The target is a type II toxin-antitoxin system death-on-curing family toxin from Gammaproteobacteria.

Target sequence: MDELSVYYFDVSHAISLHDWIIQETGGLPGIYPDGKGKLESMLEHIKNDVYYPTFEEKLVHLIYSINKLHIFLDGNKRSSLVLANYLLELNGYDYCIKSFLLKWKISLFGLPKVK

Starting antibody Fv, with each chain numbered sequentially: VH: QVQLQQSGADLVRPGASVKLSCTASGFTYGPPIFHWVKQRPEQGLEWIGRIIPPNGRTKYAPKFQDKATLTADTSSNTAYLQLSSLTSEDTAVYYCGRDFWISSWGQGTTLTVSS VL: DIVMTQSQKLMSTSVGDRVSITCKASQIEDPDVAWYQQKPGQSPKPLIYLDSQRHTGVPDRFTGSGSGTDFTLTINNVQSDDLADYFCLQTYKTPWTFGAGTKLELK

In silico complex, binder last:
Amino acid sequence: MDELSVYYFDVSHAISLHDWIIQETGGLPGIYPDGKGKLESMLEHIKNDVYYPTFEEKLVHLIYSINKLHIFLDGNKRSSLVLANYLLELNGYDYCIKSFLLKWKISLFGLPKVK
Amino acid sequence: QVQLQQSGADLVRPGASVKLSCTASGFTYGPPIFHWVKQRPEQGLEWIGRIIPPNGRTKYAPKFQDKATLTADTSSNTAYLQLSSLTSEDTAVYYCGRDFWISSWGQGTTLTVSS
Amino acid sequence: DIVMTQSQKLMSTSVGDRVSITCKASQIEDPDVAWYQQKPGQSPKPLIYLDSQRHTGVPDRFTGSGSGTDFTLTINNVQSDDLADYFCLQTYKTPWTFGAGTKLELK
Repeated sequence: MDELSVYYFDVSHAISLHDWIIQETGGLPGIYPDGKGKLESMLEHIKNDVYYPTFEEKLVHLIYSINKLHIFLDGNKRSSLVLANYLLELNGYDYCIKSFLLKWKISLFGLPKVK
Repeated sequence: QVQLQQSGADLVRPGASVKLSCTASGFTYGPPIFHWVKQRPEQGLEWIGRIIPPNGRTKYAPKFQDKATLTADTSSNTAYLQLSSLTSEDTAVYYCGRDFWISSWGQGTTLTVSS
Repeated sequence: DIVMTQSQKLMSTSVGDRVSITCKASQIEDPDVAWYQQKPGQSPKPLIYLDSQRHTGVPDRFTGSGSGTDFTLTINNVQSDDLADYFCLQTYKTPWTFGAGTKLELK
């Protein structure tokens, strides 16, 4: 009865949006050789409602993981924000990523520690 | 850069319907989100709504919920704005835009509703 | 709905001046504000997104600032090419809403 229904983007969309933000803002394009696999595994992991029972927890983990795992050669911070905003838009939220970060008191330089 | 090409000017009678189109071409990396904006000289710019073609999710400004229908064709990279039960108040220039913050705009389509 | 108010409808200036165009949100704390330039017969051109971020190709003499309900587009060293209408847009909460615009003209 209690289903968390979330529409997820796939790894190819994630890479495409990284390429887009690098093109718009500068930096080195590209992904590390093991980055695609890490990204794909992370995108599957956030779908698990037992570990991430709320949309907000999924969103926070998405942002954190892209920065922690160093998936892209450059622009991991910018890409984490772009991908988070896309997840928000796909799921019909009224607010943008700036408002989410402020509401949850998330600093990009002080992302929550894993423990 | 993405290029947005809109359908040509249209002259229609009150009570009819019209379907305006917006085709994205060139490099279309960015977020696949299409917006529609109405412009009249004395009323300025009005956001009609947006569509996210990958899952078809739409949002409408309340003013346009019973006037506008947004659809898209992902295979042709085309978004559509259908306006129904046309009146003189629907005479305007209609713009499409793309991505999170409408950073690409089409050239506009002039719609004239005249008896 | 959030109302975006641009209190100055028309501003007159000279080449080389500094101009500040203001936009006030009716009920939002720290909205996400974008700014657009529109010249006669043309589509809007993006200048600023997320309050202060410049779009690609926008000269750095255009700056966006503000917080809370008060937002400003500043044009330093105004050029003759800057003659246009300027609109703010809040992109925080749907429906998105535009300011009525500020026309910038040269003396």

All structures and outcomes here are computed predictions of binding, not measurements.

What does heavy I52K/K59H, a pair of CDR-H2 mutations, do to the starting design? The variant scores far below it, so the start remains the working design. Heavy Ile52 originally rests against target Glu89 and Leu90, while heavy Lys59 pairs with target Asp94 and hydrogen-bonds to the backbone of Gly92 and Tyr93. The variant has no reliable predicted placement. A charge beside the target's leucine may be costly, but the two effects cannot be separated.

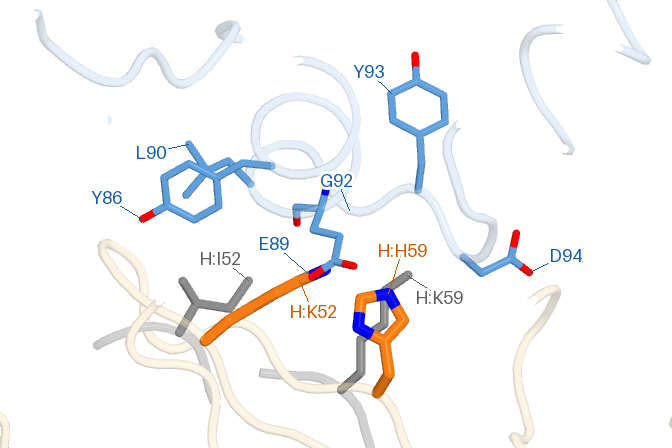
Heavy I52K/K59H near target Glu89, Leu90 and Asp94, with old side chains gray, new ones orange and target residues blue. In every panel, a dashed line is a polar contact in that particular model; a bond that most other predictions lack is treated as absent in the text.

How does heavy R50Y/N55S/F100W with light D51Q fare? It scores far below the working design and cannot be positioned with confidence. The mutations remove the charges behind two salt bridges, heavy Arg50 to target Glu89 and light Asp51 to target Lys98. They also shorten heavy Asn55 beside target Tyr7 and enlarge heavy Phe100, which sits among target Trp20, Val82, Asn85, Tyr86 and Glu89. Lost charge pairing and crowding are both plausible causes.

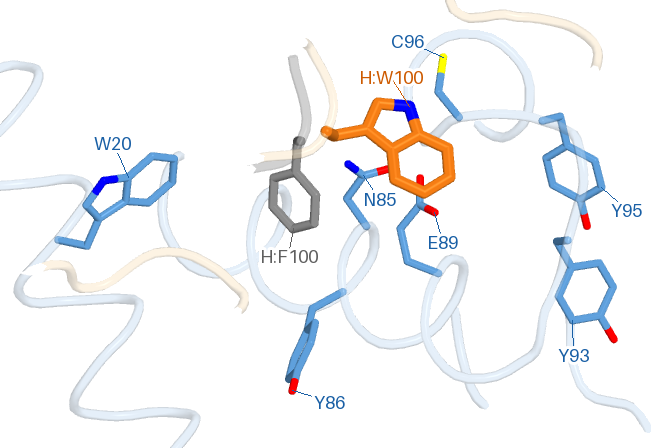
Heavy F100W, laid onto the earlier design's pose, near target Trp20, Asn85, Tyr86 and Glu89.

What about heavy P32F/K59L/F100S with light T56S? This variant scores far below the working design, and its binding geometry is uncertain. Serine cannot fill the space heavy Phe100 occupies against the target's helices, and phenylalanine adds bulk where heavy Pro32 meets target Tyr86. Either could hurt, as could disturbing the hydrogen bonds from heavy Lys59 and light Thr56 to the target backbone.

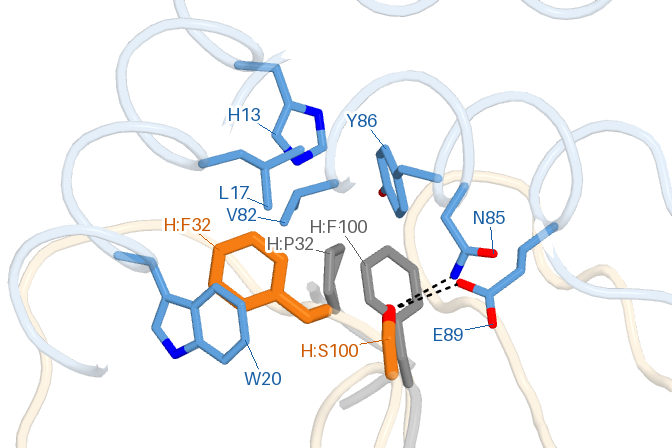
Heavy P32F/F100S near target Trp20, Val82 and Tyr86.

Where does heavy Y29M/I33K/K59N with light D30E land? It scores below the working design. In CDR-H1, heavy Tyr29 lies against target Trp20 and hydrogen-bonds through its backbone to Ser16, whereas methionine only grazes Trp20. Heavy Asn59 gives up lysine's salt bridge and hydrogen bonds, and light Glu30 stays peripheral. Heavy Lys33 gains a salt bridge to target Glu89, apparently too little to offset the losses.

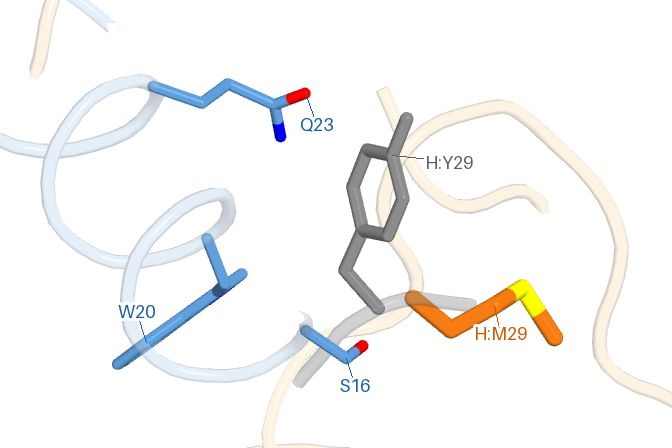
Heavy Y29M near target Ser16, Trp20 and Gln23.

What follows from light D32E, which lengthens a CDR-L1 side chain by one carbon? The variant scores above the working design and replaces it. Both acids touch target Cys96 and Lys98, but aspartate forms a salt bridge with Lys98, while glutamate hydrogen-bonds to its backbone. The extra reach probably gives the carboxylate a better fit along this stretch.

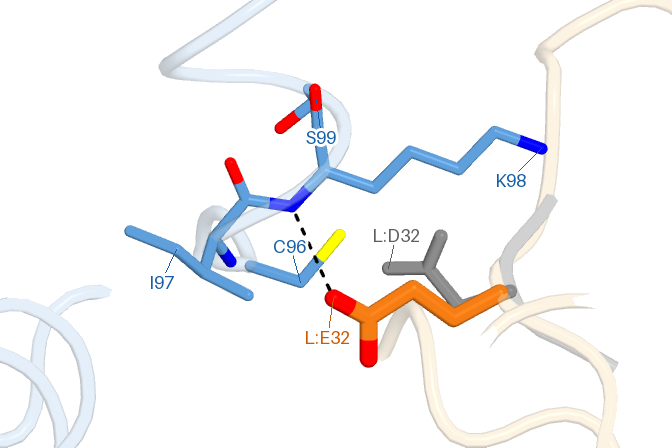
Light D32E near target Cys96 and Lys98.

How does the design respond to heavy P31K in CDR-H1? The result scores far below the working design, with no dependable pose. Heavy Pro31 nestles against Leu17 and Trp20 on a target helix. Lysine brings charge to that hydrophobic patch and removes proline's restraint on the loop, and either may explain the drop.

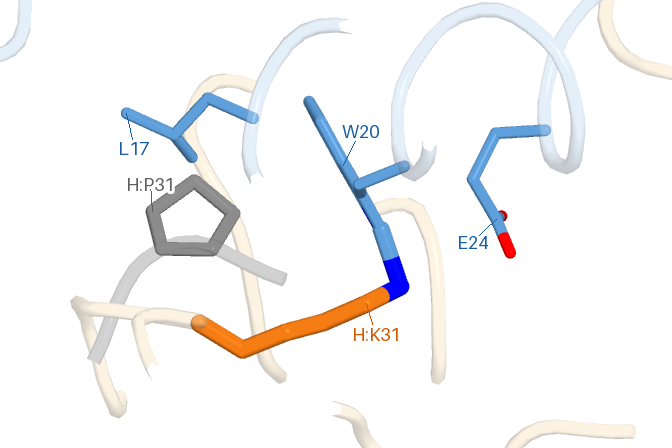
Heavy P31K near target Leu17, Trp20 and Glu24.

And heavy F27V/G30L, in the same loop? The pair scores below the working design. Neither residue at heavy position 27 engages the target consistently, and heavy Leu30, like the glycine before it, only brushes the helix carrying target Leu17 and Trp20. The light chain gains contacts with target Glu24 and Thr25, while heavy Pro54 loses its backbone hydrogen bond to target Tyr7. The local contacts do not explain the result.

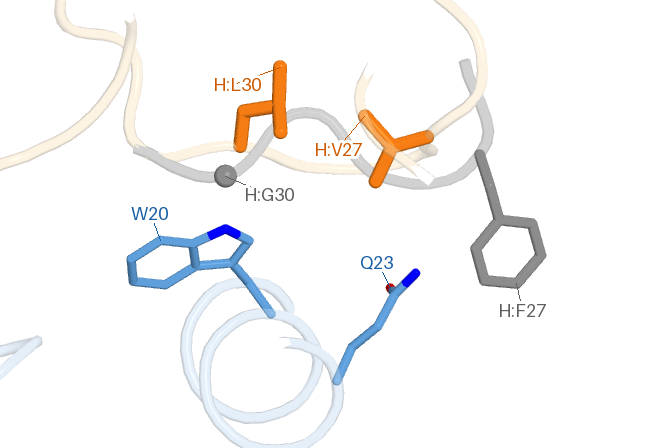
Heavy F27V/G30L near target Trp20 and Gln23.

What happens with heavy F27S/I33W and light D30K/P31L? Together they score far below the working design and yield no trustworthy structure of the complex. Tryptophan may crowd the spot where heavy Ile33 meets target Glu89. Light Lys30 could repel target Lys98, which hydrogen-bonds to the backbone of light Pro31, also replaced here. No single cause is isolated.

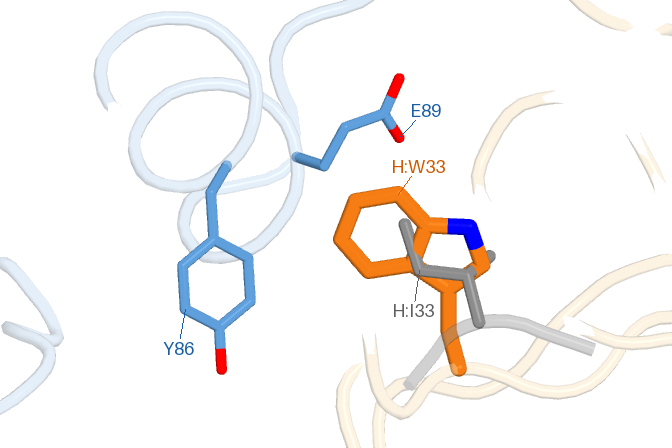
Heavy I33W near target Tyr86 and Glu89.

How does heavy K59M with light W96Y compare? Scoring far above the working design, it takes over that role. Heavy Lys59 touches target Gly92 and hydrogen-bonds to the backbone of Tyr93; methionine instead lies against target Asp94. Heavy Arg50 now bonds to that Tyr93 backbone and presses against target Glu89, and heavy Arg57 settles onto target Leu90. In CDR-L3, light Tyr96 just reaches target Glu89, whereas tryptophan has no lasting contact. The pair may let CDR-H2 seat better, but neither mutation can claim the credit alone. The same arginine contacts also appear in the lower-scoring variant containing heavy K59N, so they do not guarantee a gain.

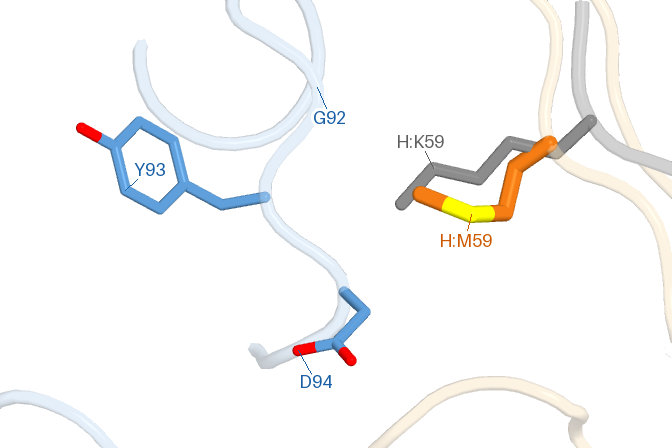
Heavy K59M near target Gly92, Tyr93 and Asp94.

What is the effect of light E32L, which trades an acid for a hydrophobic side chain? It scores far below the working design. Leucine keeps the contact with target Cys96, but target Lys98 loses its salt bridge to light Asp51 and its hydrogen bond to the light Pro31 backbone, pairing with light Asp30 instead. Glutamate therefore seems to help hold the lysine in a favorable position.

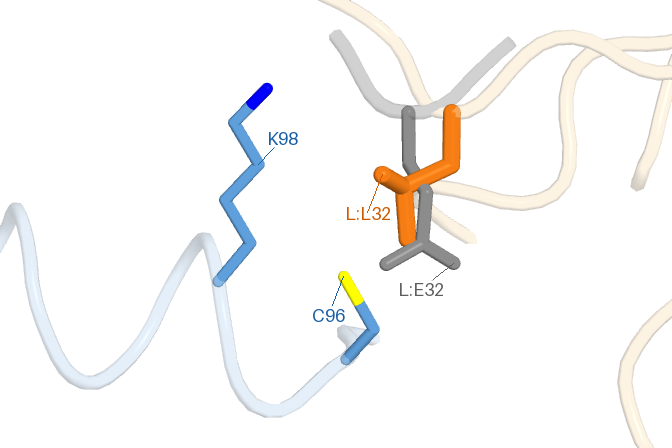
Light E32L near target Cys96 and Lys98.

What if heavy Y29I is combined with light E32D? The variant scores far below the working design. Light Asp32 regains its salt bridge to target Lys98, yet the hydrogen bond between that lysine and light Pro31 disappears. Heavy Ile29 loses tyrosine's faint contacts with target Ser16 and Trp20. This agrees with the earlier preference for glutamate at light position 32, although the heavy mutation may contribute.

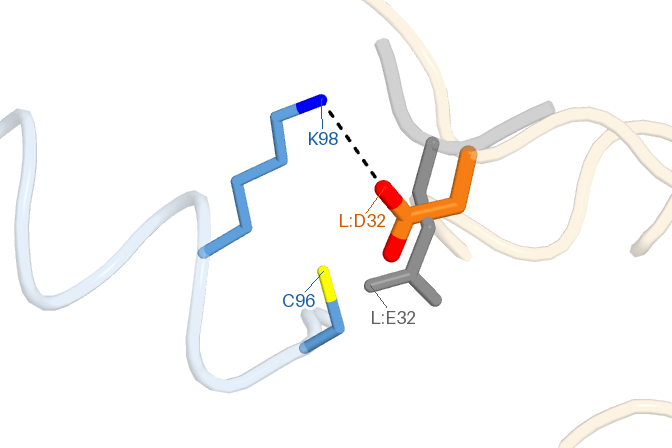
Light E32D near target Cys96 and Lys98.

How do heavy Y29F/F100D and light T56W/T94S perform? They score far below the working design, leaving the pose unresolved. Aspartate at heavy position 100 is a likely contributor, since it removes the CDR-H3 ring and puts negative charge near target Glu89. However, light Trp56 also adds bulk near target Glu24, and the two milder substitutions are not tested alone.

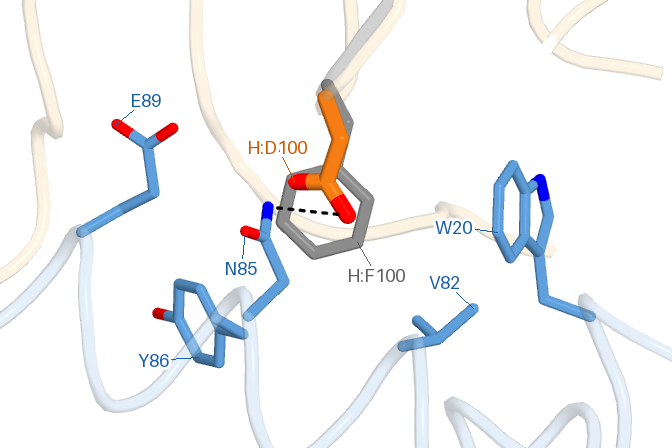
Heavy F100D near target Trp20, Tyr86 and Glu89.

What comes of heavy F100R/W101Y with light D30E/T94S? The score falls far below that of the working design. Heavy Arg100 makes a salt bridge to target Glu89 but abandons phenylalanine's contacts with Trp20, Val82 and Tyr86. Heavy Tyr101 keeps target Trp20 and loses Ile21. Light Glu30 leans on target Lys98 without the former backbone hydrogen bond, while light Ser94 preserves threonine's contacts with target Asp94. A new charge pair seems a poor exchange for hydrophobic packing here.

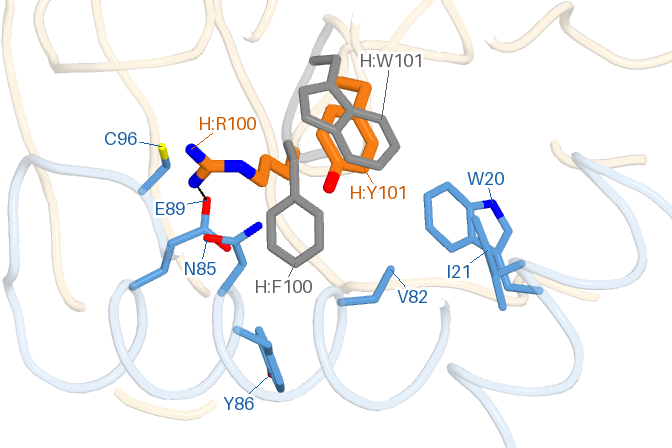
Heavy F100R/W101Y near target Trp20, Ile21, Tyr86 and Glu89.

What does heavy I52V, the removal of one carbon, do? It scores about level with the working design and is not adopted. Valine covers target Glu89 and Leu90 as isoleucine does, suggesting that the extra carbon is dispensable. Elsewhere, heavy Ile33 gains contact with target Glu89, while heavy Phe27 and Phe100 lose their packing against target Gln23 and Trp20, respectively.

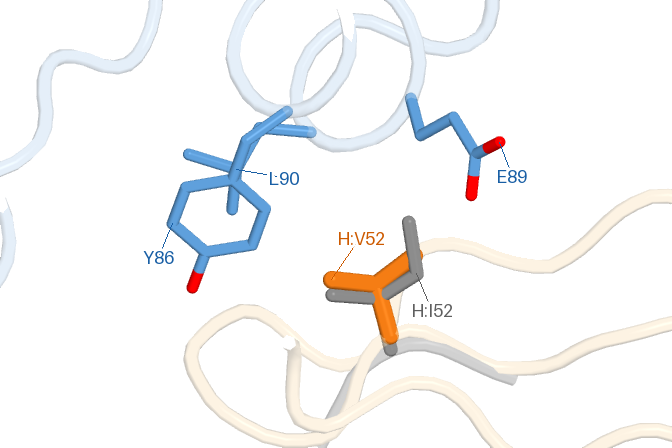
Heavy I52V near target Tyr86, Glu89 and Leu90.

And heavy I52V/P53L with light P31V/K93F? This combination scores above the working design and is carried forward. Heavy Val52 now also reaches target Tyr86, to which heavy Leu53 makes a backbone hydrogen bond. Replacing proline frees a backbone NH and may let the loop adjust: heavy Pro54 trades its hydrogen bond for packing against target Tyr7 and His13. Light Val31 keeps the backbone bond to target Lys98, and light Phe93 meets target Tyr95, whereas lysine lies against Asp94. Since heavy I52V alone is neutral, the gain probably requires at least one of its companions.

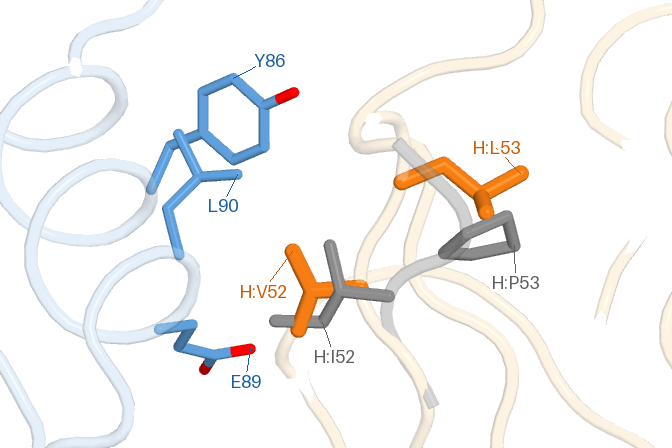
Heavy I52V/P53L near target Tyr86, Glu89 and Leu90.

Where does heavy I33L/R50S with light Y49I/F93I stand? It scores below the working design. Heavy Ser50 loses arginine's salt bridge and packing with target Glu89, along with its hydrogen bond to the Tyr93 backbone. Heavy Leu33 moves against target Glu89, light Ile93 touches target Asp94 and Tyr95, and light framework position 49 still only skims target Thr25. The missing arginine is the likeliest cause, though it is not isolated.

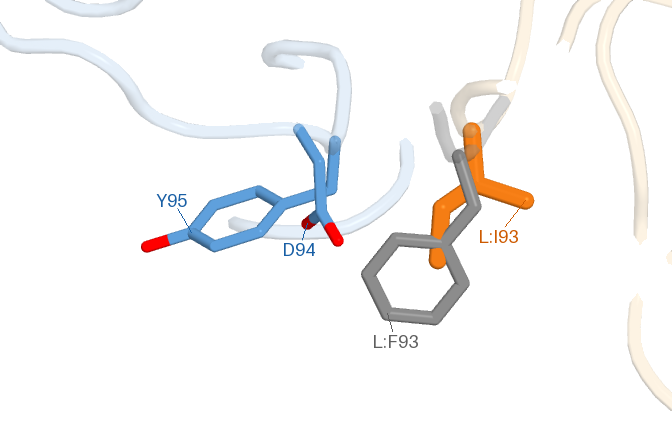
Light F93I near target Asp94 and Tyr95.

The best design overall carries heavy I52V/P53L/K59M and light P31V/D32E/K93F/W96Y. It scores far above the start, and its interface is predicted with confidence.

Its sequence: VH: QVQLQQSGADLVRPGASVKLSCTASGFTYGPPIFHWVKQRPEQGLEWIGRIVLPNGRTMYAPKFQDKATLTADTSSNTAYLQLSSLTSEDTAVYYCGRDFWISSWGQGTTLTVSS VL: DIVMTQSQKLMSTSVGDRVSITCKASQIEDVEVAWYQQKPGQSPKPLIYLDSQRHTGVPDRFTGSGSGTDFTLTINNVQSDDLADYFCLQTYFTPYTFGAGTKLELK

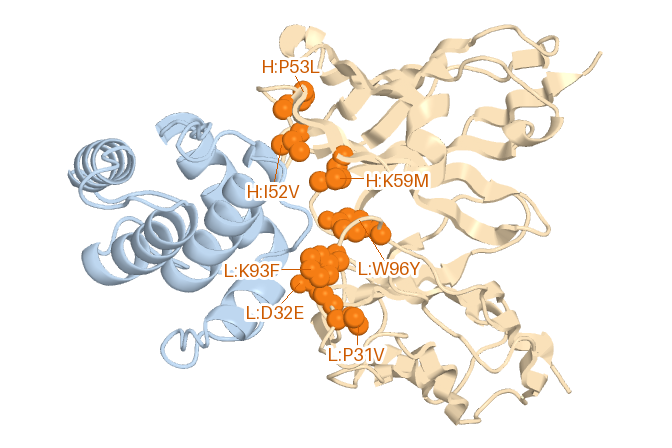
The whole final complex, with the target pale blue, the binder pale orange and side chains that differ from the start as orange spheres.

The predictions favor hydrophobic rings against the target's helices: heavy Pro31 and Trp101 on target Trp20, heavy Pro32 on target Tyr86, and heavy Phe100 among target Val82, Asn85, Tyr86 and Glu89. In CDR-H2, they favor heavy Arg50 paired with target Glu89, isoleucine or valine at heavy position 52, and heavy Asn55 and Arg57 bonded to the backbone of target Leu90. Heavy Met59 with light Tyr96 is favored as a pair, and heavy Leu53 and light Phe93 as part of a group.

Around target Lys98, the preferred arrangement is light Glu32, a salt bridge from light Asp51 and a backbone hydrogen bond from light position 31. Light Tyr92 and Thr94 pair backbone to backbone with target Cys96 and Asp94.

The clearest things to avoid are lysine at heavy position 31 and leucine or aspartate at light position 32. Replacing heavy Arg50 or Phe100, or putting lysine at heavy position 52, also looks unfavorable, although that evidence comes only from combined mutations. An added salt bridge is no assurance of better predicted binding when it costs packing or backbone hydrogen bonds.